User: The target is a biotin attachment protein from Bacteroidota. Where does this 83-residue minibinder sit on it?

Target: MYSITINGNQTLKTNLNTSGKEFEGTLNDALVKGNYEKINSYQYHFLMNGKSYNVDVIKLNAEEKTMVVKINSVKFNLQLKDKYDELLHNLGLDNLASKKINEIKAPMPGMVLNILVKEGDVVSKGDALIVLEAMKMENILKSPSEGTIKKIAITKGTAVEKNQILIHF

Starting binder: NDKFEVFDDGTVTYNGRIGLFDPDDNSEVGLMLKLIILRFLARRLRRMIRSKLYSKSQKKALRKILAMAEEDIAAVEKALANQ

Computed backbone of the complex, before any changes:
């Protein structure tokens, strides 16, 4: 049984039993029954409750248990949770270590054009932190997660190397 | 040519392409994907146990979960050896 979060905002609880290529059970307590066929290593055809679905698996990340799938040409980002995620959640230990980012590193050599945050600032995923000039282009470095800026290790106008630490959380 | 690659960020490819995990696939690839997921879990649990962020009672619970994951890892490793 898996819990699946879709595009970060909608959750499905799955309770499915499979026999060969056939499946039945529930999605959020709604009854489902159907079958599937594997077309190739990344494509499936599903028949579910009398409707046909073409499913392409575009990306899989085993550490984060994330997938990107395309269903009938519409793209979805999925987060999967299993029995271990449930155990950790029930103990209040979910999400503390698996999403911990301690440092922001320069992805390439360049010049620090601007620093958009200050020590003590609380940031969210996607917030702009630093503007880096590389290859005559401005590159906006964004926060990969929420957190608080603990230390800024560089100053405006400073040249940085690939993998040089710029910000501590 | 049957090359299975795992990157530091957890991305998985099979023969240079993003592979599909199939739980009904008893092949070496299916079992290898399960093993990779479990090994990332075990690595995360060991990091949490070493962390100063958790109490002794929380670490006791984390060690129980790690033991469960290590049993699952051993079962998958045995199944791979029998392929």
């Amino acid at each position: 049984m898996y819990s699946i979060t879709i595009n970060g905002n909608q959750t499905l609880k799955t309770n499915l039993n499979t026999s060969g290529k056939e499946f039945e059970g529930t999605l959020n307590d709604a009854l489902v029954k159907g079958n599937y066929e594997k077309i190739n290593s990344y494509q499936y055809h599903f028949l579910m409750n009398g409707k046909s679905y073409n499913v392409d698996v575009i990306k899989l990340n085993a550490e984060e248990k994330t997938m990107v799938v395309k269903i009938n040409s519409v793209k979805f980002n999925l987060q999967l949770k299993d029995k271990y995620d449930e155990l950790l959640h029930n103990l209040g230990l979910d999400n503390l270590a698996s999403k911990k980012i301690n440092e922001i590193k320069a992805p390439m050599p360049g010049m620090v054009l601007n620093i958009l945050v200050k020590e003590g600032d609380v940031v969210s995923k996607g917030d702009a932190l630093i503007v880096l000039e590389a290859m005559k282009m401005e590159n906006i470095l964004k926060s990969p997660s929420e957190g608080t800026i603990k230390k800024i290790a560089i100053t405006k106008g400073t040249a940085v190397e690939k993998n040089q630490i710029l910000i501590h959380f | 040519n049957d090359k299975f690659e795992v990157f530091d960020d957890g991305t998985v490819t099979y023969n240079g392409r993003i592979g599909l995990f199939d739980p009904d696939d008893n092949s070496e690839v299916g079992l290898m994907l399960k093993l990779i997921i479990l090994r990332f879990l075990a690595r995360r649990l060991r990091r949490m146990i070493r962390s100063k962020l958790y109490s002794k009672s929380q670490k006791k619970a984390l060690r129980k979960i790690l033991a469960m994951a290590e049993e699952d890892i051993a079962a998958v490793e045995k199944a791979l050896a029998n392929q």

Expert: Everything said here about binding, structures and outcomes alike, is computed rather than measured. The site has two main parts. The target's strand and loop from Ile58 to Ala62 pair with the binder's second strand and touch the loop after it. A helical stretch carrying the target's Tyr84, Leu87 and Leu88 meets the binder's two helices. Each mutant is compared with the reference, the best design so far.

User: Is changing the binder's leucine 41 to aspartate likely to harm binding?

Expert: No, it is predicted to help. In the first helix, Leu41 rests against the target's Tyr84. Asp41 keeps that contact and adds a salt bridge to the target's Lys65, which plausibly outweighs repulsion from nearby Asp82 and Asp85. The pose also shifts: binder Met48 reaches target Leu88, while binder Ala61 leaves target Leu91. This mutant becomes the reference.

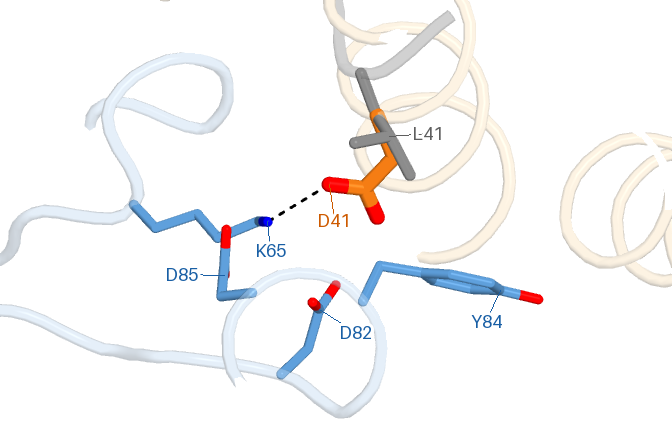
Leucine 41 to aspartate, with the old side chain gray, the new one orange, and target Lys65, Asp82, Tyr84 and Asp85 blue. The close-ups each come from a single predicted structure, whose polar contacts are dashed; a bond that most other predictions lack is treated as absent in the text.

User: Does arginine 17 to histidine weaken binding?

Expert: No, predicted binding looks unaffected. Either side chain at this loop position lies against the target's Tyr42, so histidine seems to do the same job. The reference keeps arginine.

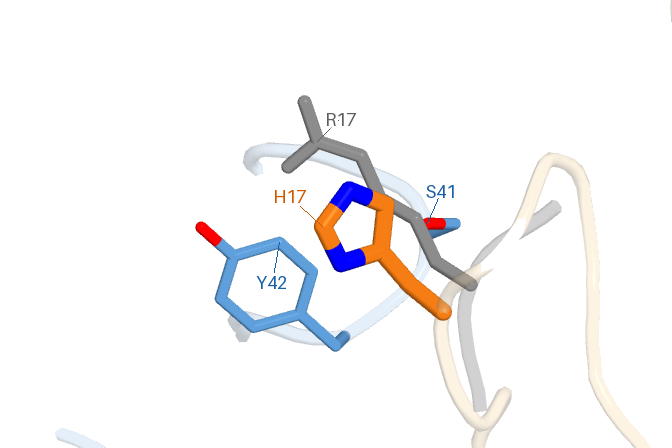
Arginine 17 to histidine, beside target Ser41 and Tyr42.

User: Does aspartate 41 to arginine weaken or strengthen the grip on the target?

Expert: It greatly weakens the predicted grip. Aspartate pairs with the target's Lys65, whereas with arginine the binder cannot be placed reliably. A long, positive side chain may be crowded or repelled by that lysine, despite the acidic residues nearby. Asp41 stays.

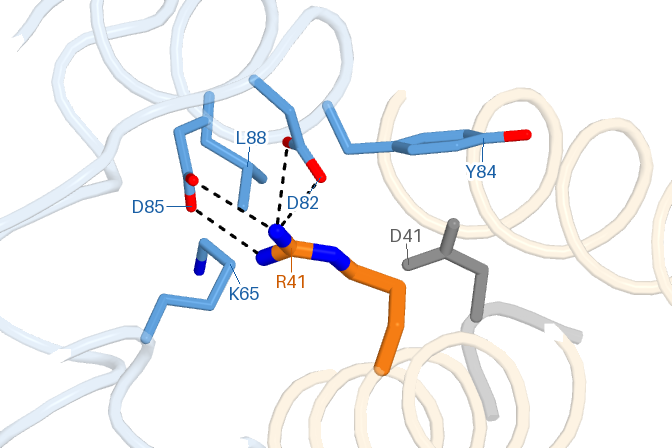
Aspartate 41 to arginine, among target Lys65, Asp82, Tyr84, Asp85 and Leu88.

User: Is isoleucine 65 to glutamate likely to be harmful?

Expert: Yes, it is predicted to be very harmful. Ile65, in the second helix, nestles against the target's Tyr84 and Leu87, and the mutant has no dependable binding arrangement. The likely cost is burying a charge against a hydrophobic surface. Isoleucine is retained.

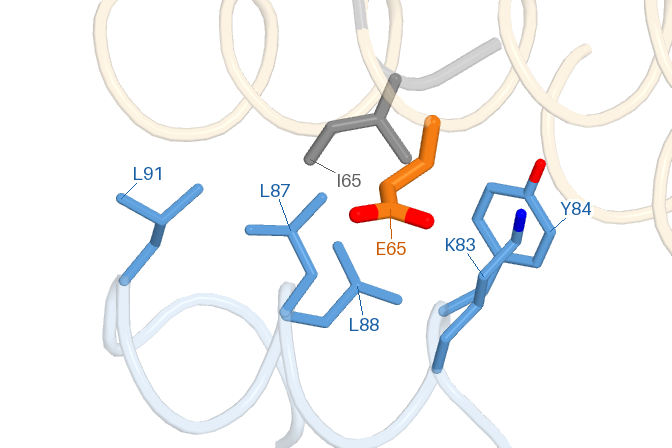
Isoleucine 65 to glutamate, overlaid on the earlier pose, with target Tyr84, Leu87 and Leu88.

User: Does glycine 19 to proline weaken binding?

Expert: No, it strengthens predicted binding. This loop glycine only grazes the target's Ser41 and Leu60, while proline sits against Leu60. The binder's Val12, Ile18 and Phe21 also gain contacts with the target's Ala62, Val57 and Tyr2, respectively. Replacing flexible glycine may help settle the loop. This mutant is the new reference.

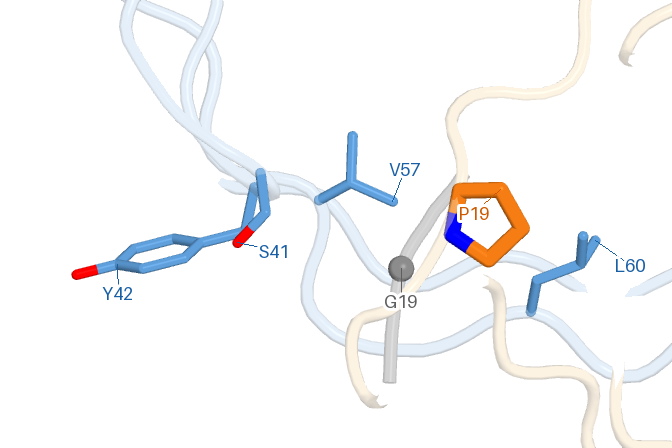
Glycine 19 to proline, near target Ser41, Tyr42, Val57 and Leu60.

User: Does phenylalanine 21 to asparagine loosen or tighten the grip?

Expert: It loosens the modelled grip. From the binder's loop, Phe21 touches the target's Tyr2, Leu60 and Leu80, but asparagine reaches only Leu60. Losing those contacts with nothing in return may explain the drop. Phe21 stays.

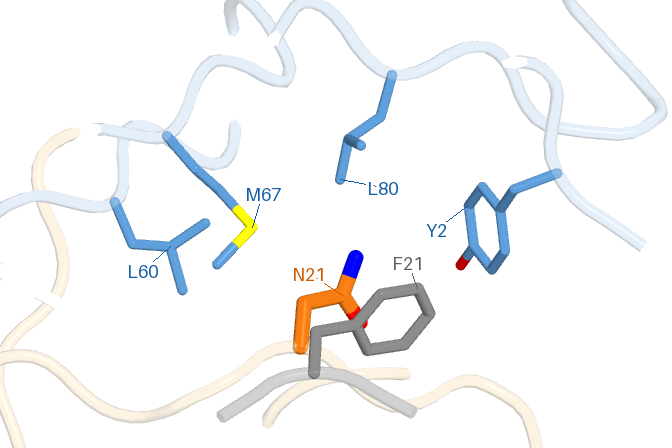
Phenylalanine 21 to asparagine, with target Tyr2, Leu60, Met67 and Leu80.

User: Is threonine 11 to phenylalanine likely to hurt?

Expert: No, it is predicted to be neutral. Thr11, on the second strand, hardly meets the target, while phenylalanine lies against its Lys59 and Asn61. Binder Arg43 gains a salt bridge to target Glu63, and binder Val12 loses target Ala62. The added contacts bring no evident benefit, so the reference stands.

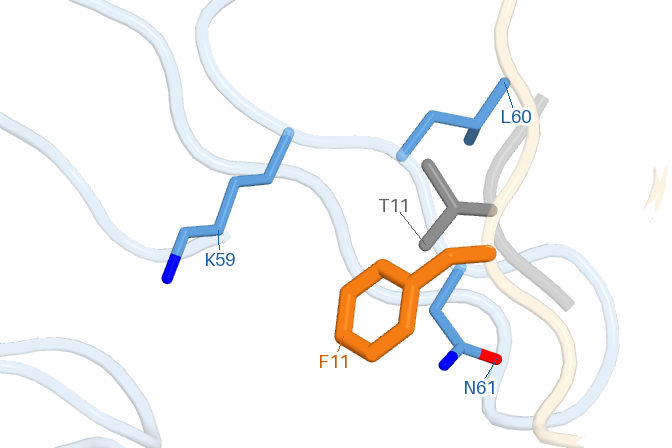
Threonine 11 to phenylalanine, alongside target Lys59, Leu60 and Asn61.

User: Does proline 19 to threonine weaken binding?

Expert: No, computed binding is about the same. Threonine trades proline's contact with the target's Leu60 for a hydrogen bond to the backbone of its Ser41. The ring is apparently not essential here, though the reference keeps it.

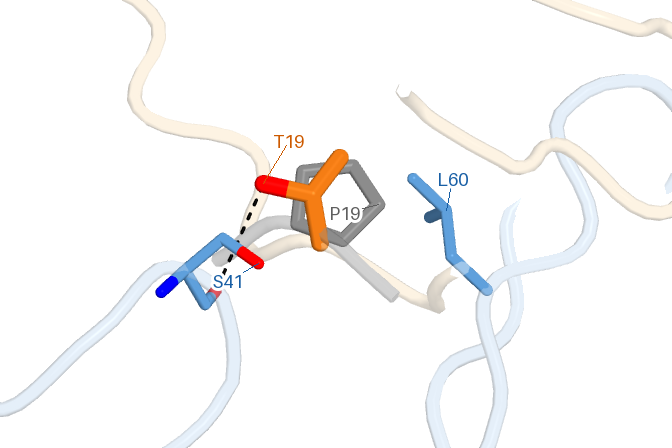
Proline 19 to threonine, with target Ser41 and Leu60.

User: Taken together, do isoleucine 18 to proline and alanine 61 to leucine weaken or strengthen the grip?

Expert: They strengthen the predicted grip. In the loop, Pro18 keeps isoleucine's contacts with the target's Val57, Ile58 and Lys59, but not Leu60. In the second helix, Ala61 skims the target's Leu91, and Leu61 finds no consistent partner.

Elsewhere, binder Leu20 gains a backbone-to-backbone hydrogen bond with target Ser41, binder Arg44 no longer sits near the like charge of target Lys65, and binder Val12 loses target Ala62. Proline may shape the loop favorably, but this mutant cannot separate the two changes. Both enter the reference.

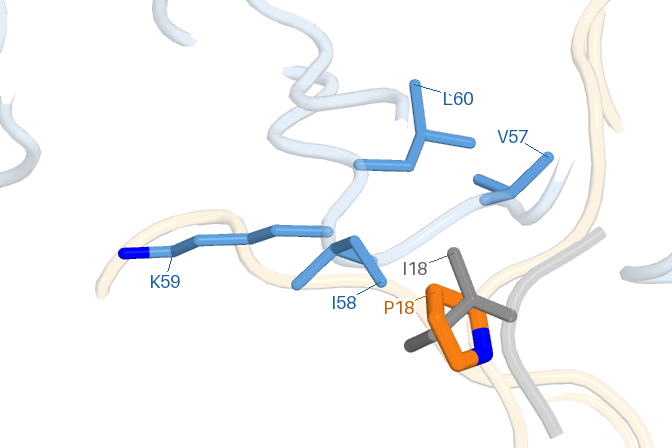
Isoleucine 18 to proline, against target Val57, Ile58, Lys59 and Leu60.

User: Is phenylalanine 21 to aspartate likely to be harmful?

Expert: No, the prediction is neutral. The ring's contacts with the target's Tyr2 and Leu60 give way to a backbone hydrogen bond to its Tyr44. The binder's Pro19 and Leu20 lose contacts, while its Thr11, Val12 and Arg17 gain them. That rearrangement may compensate in a way asparagine does not, although the two mutants have different references. Phe21 remains.

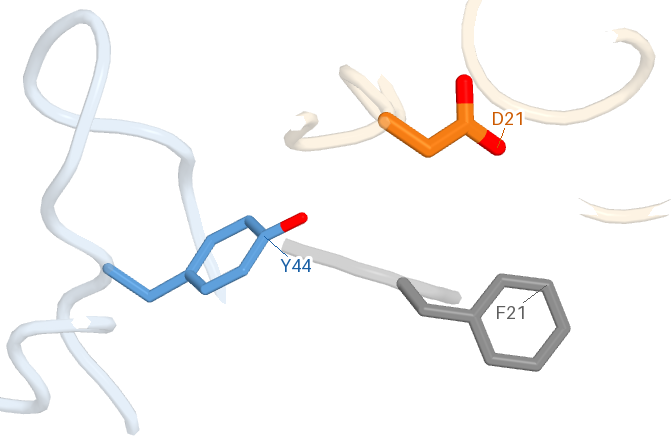
Phenylalanine 21 to aspartate, near target Tyr44, with the old binder overlaid on the new pose.

User: Does proline 18 to leucine weaken binding?

Expert: Yes, predicted binding falls sharply. Both residues touch the target's Val57, Ile58 and Lys59, so their own contacts do not explain it. Binder Val12 regains target Ala62, but binder Leu20 loses its backbone bond to target Ser41. Other mutants can shed that bond harmlessly, so proline's restraint on the loop may matter more. Pro18 stays.

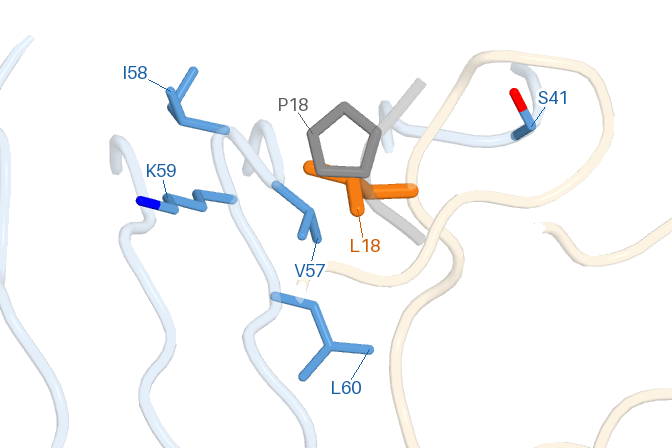
Proline 18 to leucine, with target Ser41 and Val57 through Leu60.

User: Does methionine 68 to isoleucine loosen or tighten the grip?

Expert: Neither, the modelled grip is essentially unchanged. This second-helix position keeps its packing and backbone hydrogen bond with the target's Tyr84. It loses the target's Leu87, a contact that seems dispensable here. The reference keeps methionine.

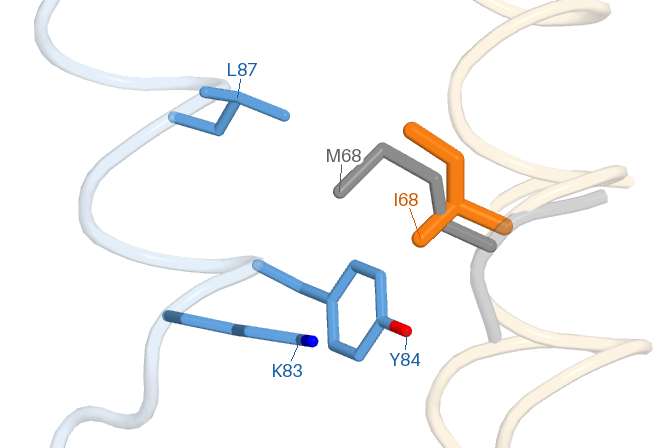
Methionine 68 to isoleucine, beside target Lys83, Tyr84 and Leu87.

User: Is arginine 17 to serine likely to harm binding?

Expert: No, it is expected to be neutral. Arginine leans on the target's Tyr42, whereas serine touches and hydrogen-bonds to its Ser41. Binder Leu20 loses its links to target Ser41 and Met67, while binder Thr11 and Leu53 pick up target Lys59 and Leu96. The trades appear to balance, and the reference stands.

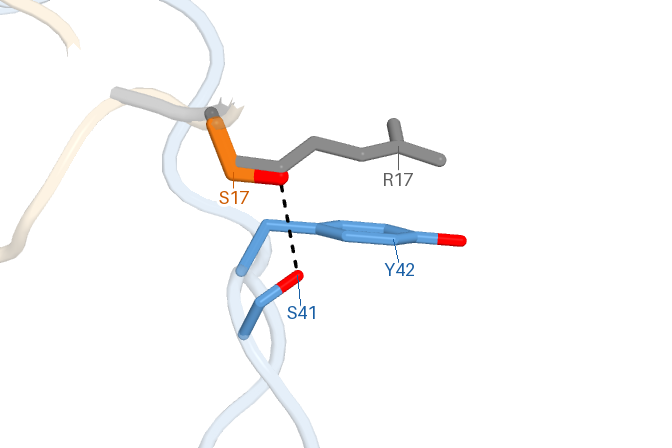
Arginine 17 to serine, by target Ser41 and Tyr42, with the old binder overlaid on the new pose.

User: Do arginine 17 to asparagine and tyrosine 54 to lysine together weaken binding?

Expert: No, binding looks unaffected in the prediction. Asn17, like serine, moves from the target's Tyr42 to Ser41. Between the binder's helices, Tyr54 contacts the target's Leu93 and Leu96 and hydrogen-bonds to the Leu93 backbone, while lysine merely brushes Leu93. The binder's Leu20 and Leu53 also lose contacts, perhaps offset by its Asp22 and Asp24 reaching the target's Tyr36 and Thr18. Neither change is kept.

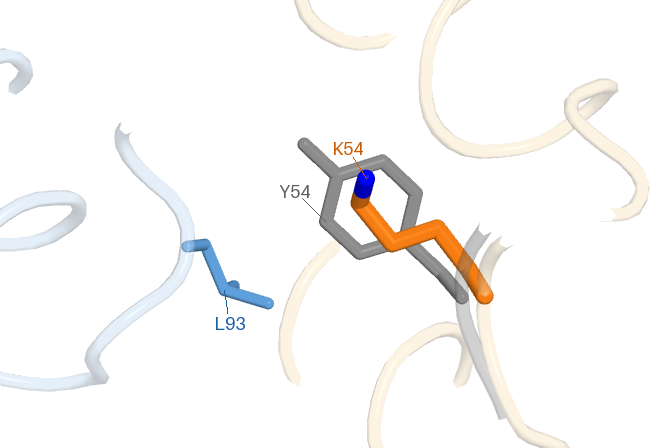
Tyrosine 54 to lysine, near target Leu93, with the old binder overlaid on the new pose.

User: Do proline 18 to isoleucine and tyrosine 54 to isoleucine weaken or strengthen the grip?

Expert: They weaken the predicted grip. Ile18 adds the target's Leu60 to proline's contacts, but Ile54 gives up tyrosine's hold on the target's Leu93 and Leu96. The binder's Pro19, Leu20 and Leu53 lose packing, and its Arg44 again approaches the target's positive Lys65. Either change could be responsible, and neither is carried forward.

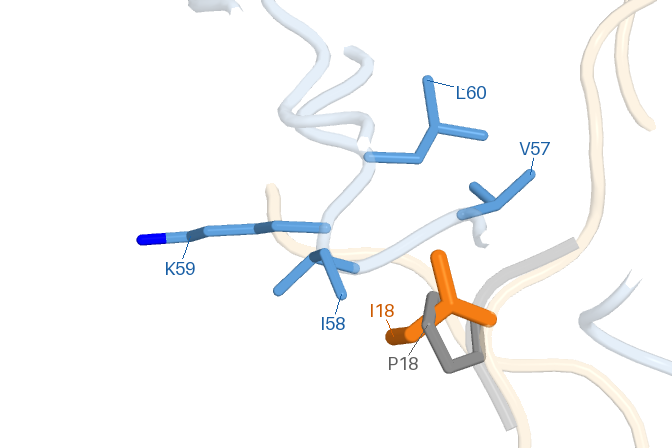
Proline 18 to isoleucine, against target Val57, Ile58, Lys59 and Leu60.

User: Which design comes out best, and what does this target want from a binder?

Expert: The best combines leucine 41 to aspartate, glycine 19 to proline, isoleucine 18 to proline and alanine 61 to leucine. It is predicted to bind far better than the start, with a confidently modelled interface.

Final binder: NDKFEVFDDGTVTYNGRPPLFDPDDNSEVGLMLKLIILRFDARRLRRMIRSKLYSKSQKKLLRKILAMAEEDIAAVEKALANQ

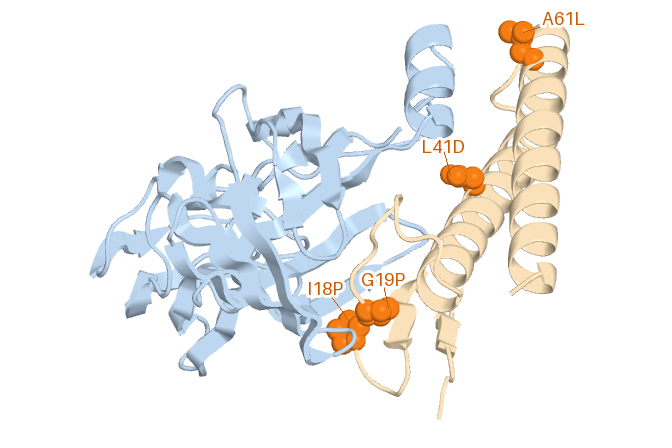
The final complex, with the target pale blue, the binder pale orange, and side chains that differ from the start as orange spheres.

Along the target's strand, the predictions favor backbone pairing from binder Gly10 and Val12, followed by a loop with proline at 18 and proline or threonine at 19. Binder position 21 suits phenylalanine, or aspartate with rearranged contacts.

Against the target's helix, they favor hydrophobic isoleucine at binder position 65, and aspartate at 41 to touch target Tyr84 while pairing with Lys65. The binder's Arg44, Arg47 and Asp72 add modelled salt bridges, though no mutant tests them. Its positions 11, 17 and 68 tolerate the substitutions tried.

The predictions argue against arginine at 41, glutamate at 65 and leucine at 18 most strongly, and also against asparagine at 21 and glycine at 19.